# Nanobody variants against a YokE-like PH domain-containing protein

Our target was a YokE-like PH domain-containing protein from Bacillaceae.

Target sequence: MGQRRDLKELSMYLEEDERIFLYVQSKLDERNGILGVTQNRILFTHKPLMKPAYLDTTSYDSIDYILYTEGTGEGELSIHMNNGDIKYVTSHRLIHLKGVSDIVRMFVNNHQRDLLFRNTFNRKQLLE

Starting nanobody, numbered sequentially along the chain: QLQLVESGGGLVQPGGSLRLSCEASGFTFSDGSRYWYRQAPGKQRELVAFILYFGYPDYADSVKGRFTISRDNAKNTVYLQMNSLRPEDTAIYYCAKDDDRSPRGNYYWGKGTPVTVSS

Predicted structure:
Amino acid sequence: MGQRRDLKELSMYLEEDERIFLYVQSKLDERNGILGVTQNRILFTHKPLMKPAYLDTTSYDSIDYILYTEGTGEGELSIHMNNGDIKYVTSHRLIHLKGVSDIVRMFVNNHQRDLLFRNTFNRKQLLE
Amino acid sequence: QLQLVESGGGLVQPGGSLRLSCEASGFTFSDGSRYWYRQAPGKQRELVAFILYFGYPDYADSVKGRFTISRDNAKNTVYLQMNSLRPEDTAIYYCAKDDDRSPRGNYYWGKGTPVTVSS
């Protein structure tokens, strides 16, 4: 029941043409909710029955890097922000949390690699 | 050591089909998520499709319903079946694999295989 509210809230925060590639039941800052990844950002929502919805959003442009680690039965995604802050997301849904990690790395690395990739091809003059 | 080699590109008429292959090889190879990107002349490289290590696929909206990504782990190969091709699908297609052992590691990229959709 609570997961359906969290998922509904996640969908309500999407921008036009934004879609969720994958989502996972997870915990952020002691809140149980749903983490979703889109083409632009990470979203985390929690909608308690009798309280306002909680939303955390993290643009890929604000991420320095992420780490995924596993313990027995629980995975952790640490999101290292450009400003030095770290967000910690945990889940017992290891397969989906790892999938989320891969998707986030895909978008973060593509942004950085696209800049390096273009710079490398455009640097023929500088390397000559 | 890890190498990715694309094949299967070529010239095809609109409405036609192509199947791209991406074979991975290397001394130490780990099974992981695999990606297809494309880059048209004068445009930024864009994601086309990906398949997670456990077989979950997803697609850019522009190709959904026309393209299918699949993997054959025994051959270390990922495929992209492209149906109902359009002139706007013309691009160099690249496969990629994330180096998930490094938090800031680079992707491994193939050399690319050109696809031209033209009358």

Every structure and binding effect here was predicted by computer, and none was measured at the bench.

## D58->I

For the D58->I variant, binding was expected to be stronger than the starting design's. In CDR2, the aspartate had formed a salt bridge with target R19 and rested against target F21. With isoleucine the pose shifted, and the side chain met target I103 and F117 instead. That hydrophobic contact may have outweighed the lost salt bridge and some lost packing by binder F50, Y53 and Y56. The substitution was carried forward.

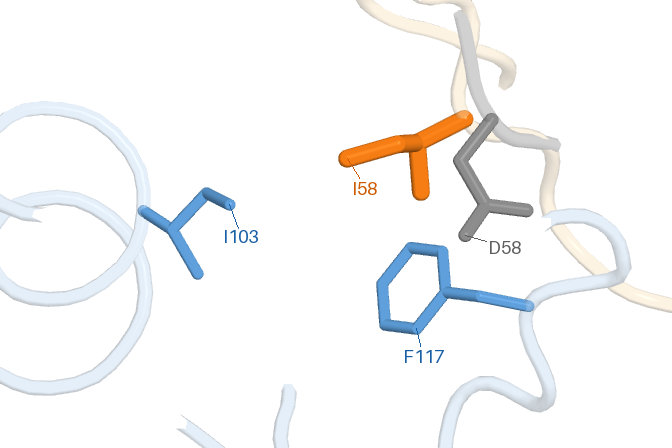
D58->I with target I103 and F117, the old binder laid onto the new pose, showing the old side chain in gray, the new one in orange and target residues in blue. Here and below, any dashes link polar atoms that lie close in one sampled model; the text counts only contacts that most of the models share.

## P103->W

According to the structural model, P103->W sharply decreased binding relative to the best design so far. This CDR3 proline had lain against target Y65, with its backbone hydrogen-bonded to target R105. The variant could not be placed reliably on the target, so we can only infer that the loop needed proline's compact, rigid ring.

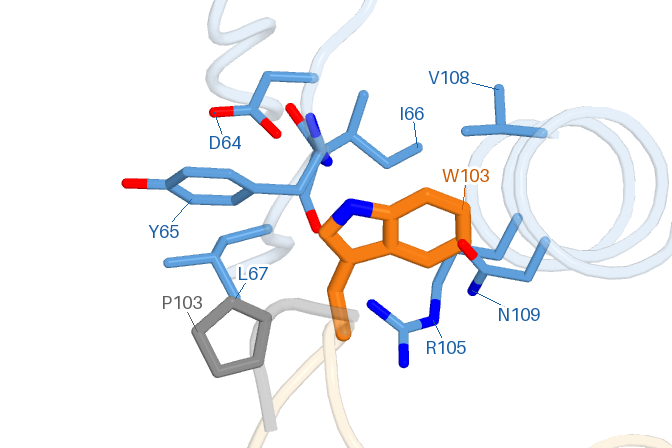
P103->W laid onto the earlier pose, with target residues including Y65, L67 and R105.

## N106->D

Computed scoring placed N106->D far below the best design so far. Neither residue at this CDR3 position kept a stable contact with the target. The pose moved, and binder P103 lost its backbone hydrogen bond to target R105, but the contacts gave no clear reason for so large a drop.

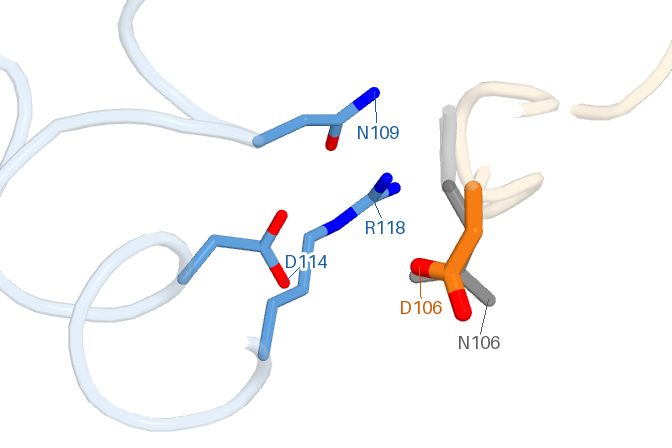
N106->D with target N109, D114 and R118, the old binder laid onto the new pose.

## D98->Y

The predicted interface for D98->Y was worse than that of the best design so far. Here CDR3 traded a salt bridge with target R105 for packing against target R105 and N109. Although contacts appeared elsewhere, binder D99, S102 and P103 all lost their backbone hydrogen bonds to that arginine. The large ring may have disturbed how the loop fitted around it.

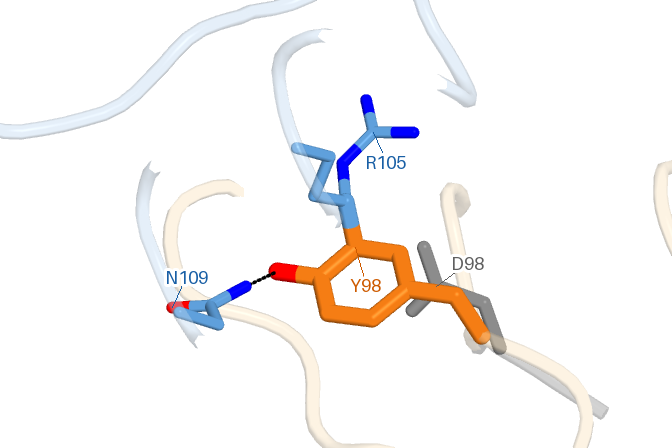
D98->Y with target R105 and N109.

## R104->Q

For R104->Q, we'd have expected much weaker binding than for the best design so far. Consider what this CDR3 arginine had supplied: a salt bridge to target D64, packing against target Y65 and a backbone hydrogen bond to target N109. With glutamine, which is shorter and neutral, no trustworthy pose emerged. Arginine's charge and reach probably helped anchor the loop.

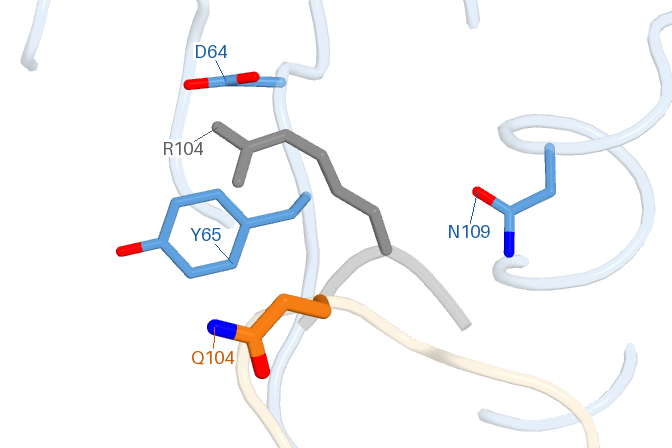
R104->Q with target D64, Y65 and N109.

## P103->L

In the structural model, P103->L reduced binding compared with the best design so far. Leucine kept the contact with target Y65 and reached target L67, but the backbone hydrogen bond to target R105 disappeared. So hydrophobic contact alone seemed insufficient, and proline's restraint on the backbone may have mattered too.

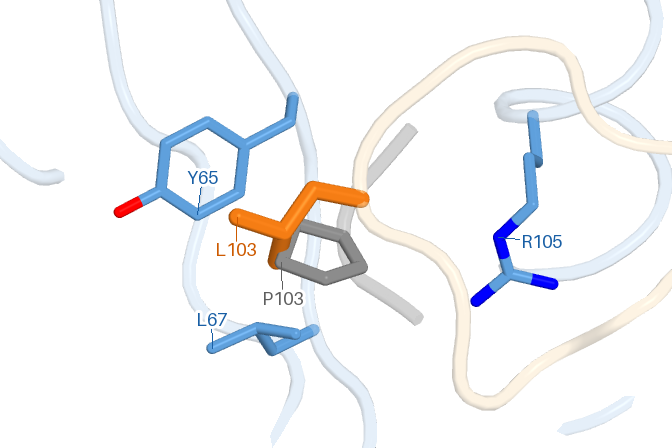
P103->L with target Y65, L67 and R105.

## I58->P

The prediction ranked I58->P below the best design so far. Where isoleucine had nestled against target I103 and F117, proline only grazed target F21, F117 and R118. Hydrogen bonds from binder Y37 to target N110 and from binder Y56 to the backbone of target F21 also vanished. In this part of CDR2, proline plausibly cost both packing and a suitable backbone shape.

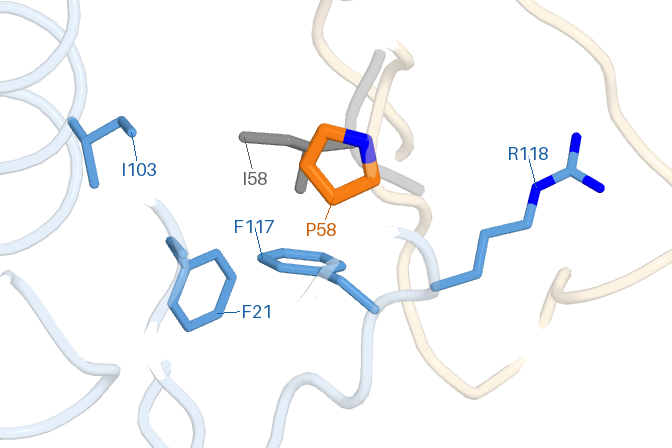
I58->P with target F21, I103, F117 and R118.

## Y56->V/Y59->N/D100->L

The modelled interface for Y56->V/Y59->N/D100->L came out far worse than that of the best design so far. In CDR2, valine lost tyrosine's hydrogen bond to the backbone of target F21, while position 59 made only glancing contacts before and after. In CDR3, leucine removed a likely repulsion from target D102 but also gave up packing and a salt bridge with target K98. Either loss could have hurt, but this design could not separate them.

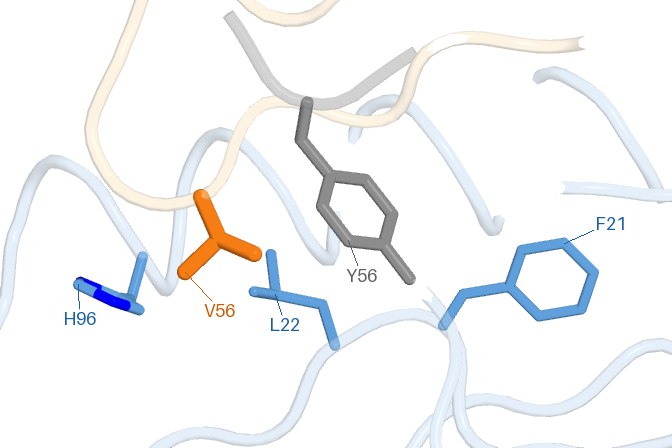
Y56->V with target F21, L22 and H96, the old binder laid onto the new pose.

## I58->D/D98->L/N106->D

For the I58->D/D98->L/N106->D variant, binding was predicted to be stronger than for the best design so far. The pose shifted, and the restored D58 left target I103 and F117 to regain its salt bridge with target R19 and its contact with target F21. Binder L98 exchanged the salt bridge to target R105 for packing against target R105, M106 and N109. Binder D106 paired with target R113, where asparagine had lacked a steady partner.

Now, recall that N106->D alone had fared badly, and that isoleucine had beaten aspartate at position 58. Their effects apparently depended on the rest of the binder and its pose. No single substitution could take the credit, and all three were carried forward.

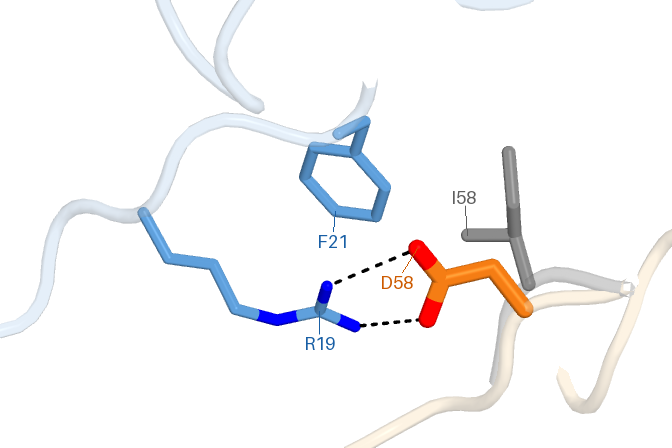
I58->D with target R19 and F21, the old binder laid onto the new pose.

## D100->Q

According to the model, D100->Q greatly weakened binding relative to the best design so far. In the current pose, this CDR3 aspartate had formed a salt bridge with target R105. Glutamine managed only a hydrogen bond. Meanwhile, binder D99 lost its backbone bond to that arginine, and binder L98 came away from target M106 and N109. The negative charge seemed to help seat this whole stretch of loop.

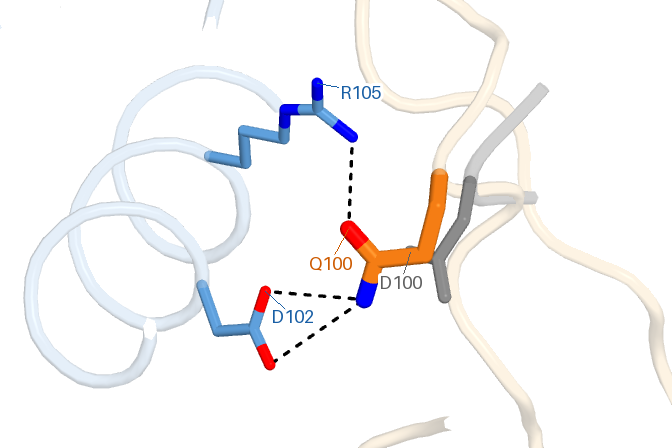
D100->Q with target D102 and R105.

## F50->M

Scoring of the predicted complex put F50->M far below the best design so far. In CDR2, methionine touched the same target residues as phenylalanine, namely F21, I103 and M106, though binder L52 lost contact with target G99. Those contacts hardly explained the size of the drop. Perhaps a flat, rigid ring filled this hydrophobic patch better than a flexible chain.

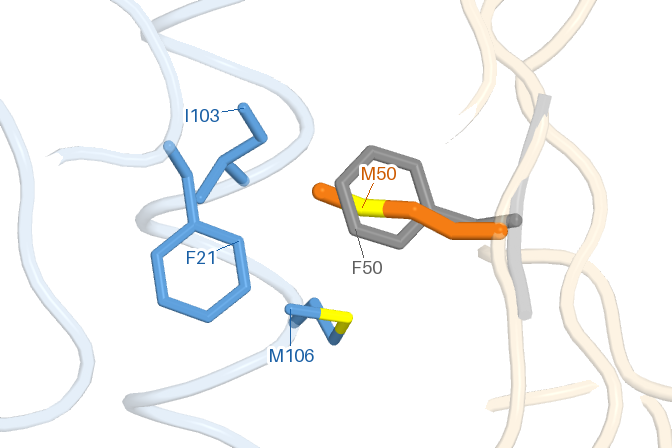
F50->M with target F21, I103 and M106.

## L52->D

The computed interface for L52->D was much poorer than that of the best design so far. This CDR2 leucine had covered G99 and I103 on a target helix. With aspartate, the binder adopted a different pose, in which the new residue formed a salt bridge with target R118. Burying a charge against a nonpolar surface is costly, which may be why the earlier pose was abandoned.

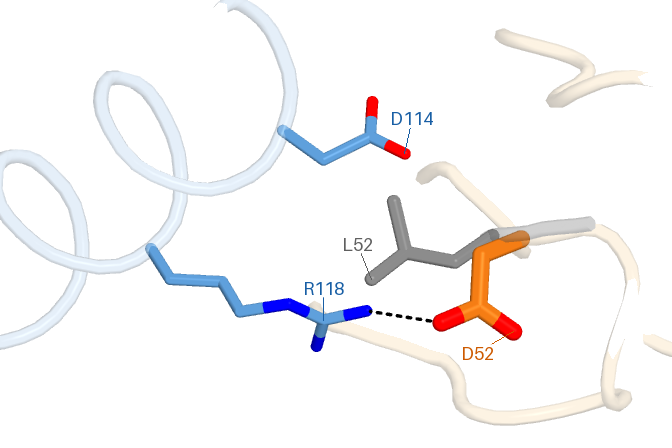
L52->D with target D114 and R118, the old binder laid onto the new pose.

## R34->M

For R34->M, we'd have expected stronger binding than for the best design so far. Neither side chain at this CDR1 position touched the target consistently, but binder Y53 gained packing against target I95. The benefit may have been indirect, through the way the loops were supported, though the contacts did not establish that. The substitution was carried forward.

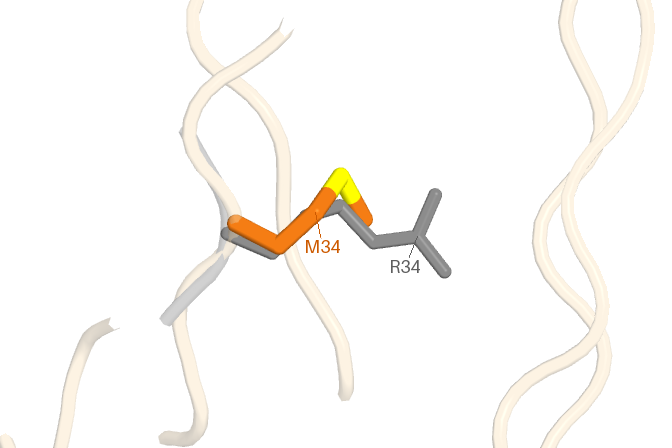
R34->M, with no target residue close enough to be drawn.

## D99->E

In the structural model, D99->E left binding about level with the best design so far. Both residues hydrogen-bonded to target R105 through the CDR3 backbone, so a slightly longer acidic side chain presumably made little difference. The aspartate was kept.

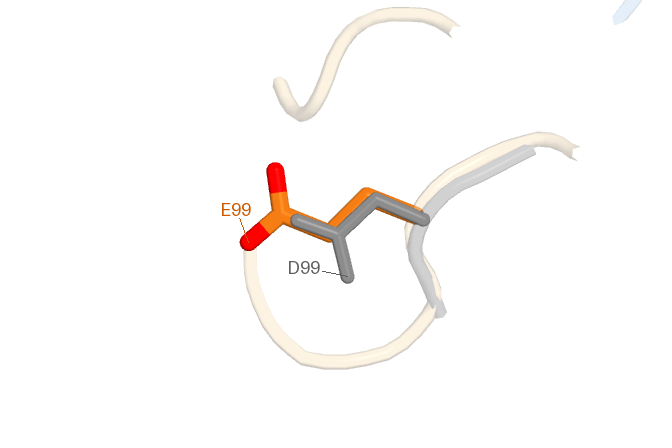
D99->E, with no target residue near enough to be shown.

## L98->H/D100->Q/P103->N

Computed scoring placed L98->H/D100->Q/P103->N far below the best design so far. Beforehand, binder L98 had lain against target R105 and N109, binder D100 had paired with target R105, and binder P103 had rested on target Y65 and L67. The variant gave no dependable pose. D100->Q had already been damaging alone, but we could not tell each substitution's share here.

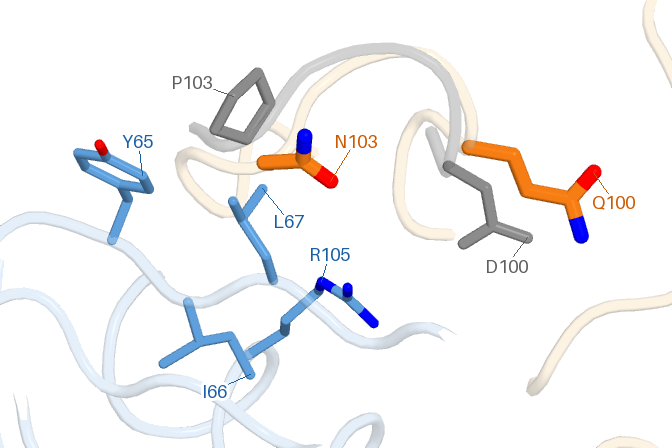
P103->N and D100->Q with target Y65, I66, L67 and R105.

## R34->M/D98->L/N106->D and what the target wanted

The best design overall carried R34->M/D98->L/N106->D. It was predicted to bind far better than the start, with a confidently modelled interface.

Final sequence: QLQLVESGGGLVQPGGSLRLSCEASGFTFSDGSMYWYRQAPGKQRELVAFILYFGYPDYADSVKGRFTISRDNAKNTVYLQMNSLRPEDTAIYYCAKLDDRSPRGDYYWGKGTPVTVSS

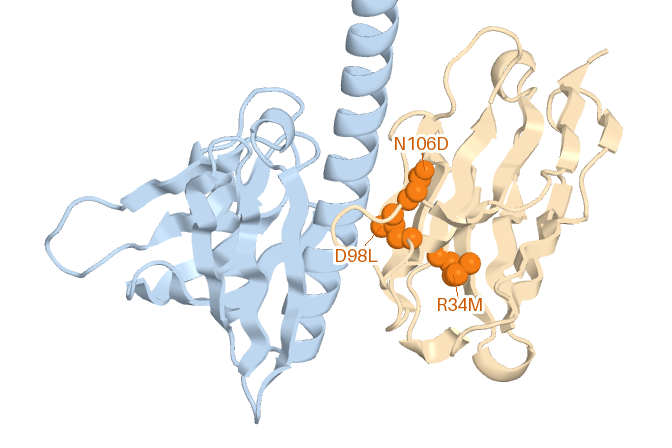
The whole final complex, with the target in pale blue, the binder in pale orange and the side chains of R34->M/D98->L/N106->D as orange spheres.

So what did the predictions favor? First came hydrophobic cover for the target's helical face at I95, G99, I103 and M106, supplied by binder Y35, L47, F50, L52, Y53 and F54. An aromatic ring was preferred at 50 and a nonpolar side chain at 52. Around them, binder S33, Y37 and Y56 hydrogen-bonded to target D102, N110 and the F21 backbone, respectively, while binder D58 and D61 paired with target R19.

In CDR3, the predictions favored leucine at 98 and an acid at 100 around target R105, proline at 103 against target Y65 and L67, and arginine at 104 opposite target D64. Binder M34 appeared to help indirectly, and position 99 accepted either acid. Binder D106 was favored only in combination, and its salt bridge was not among the final design's steady contacts.

Finally, the predictions argued against an acid at binder position 52, proline at 58, tyrosine at 98, replacing F50 or P103, and neutralizing D100 or R104. They also favored judging each substitution in its setting, since the same residue could fare differently once its neighbors and the pose had changed.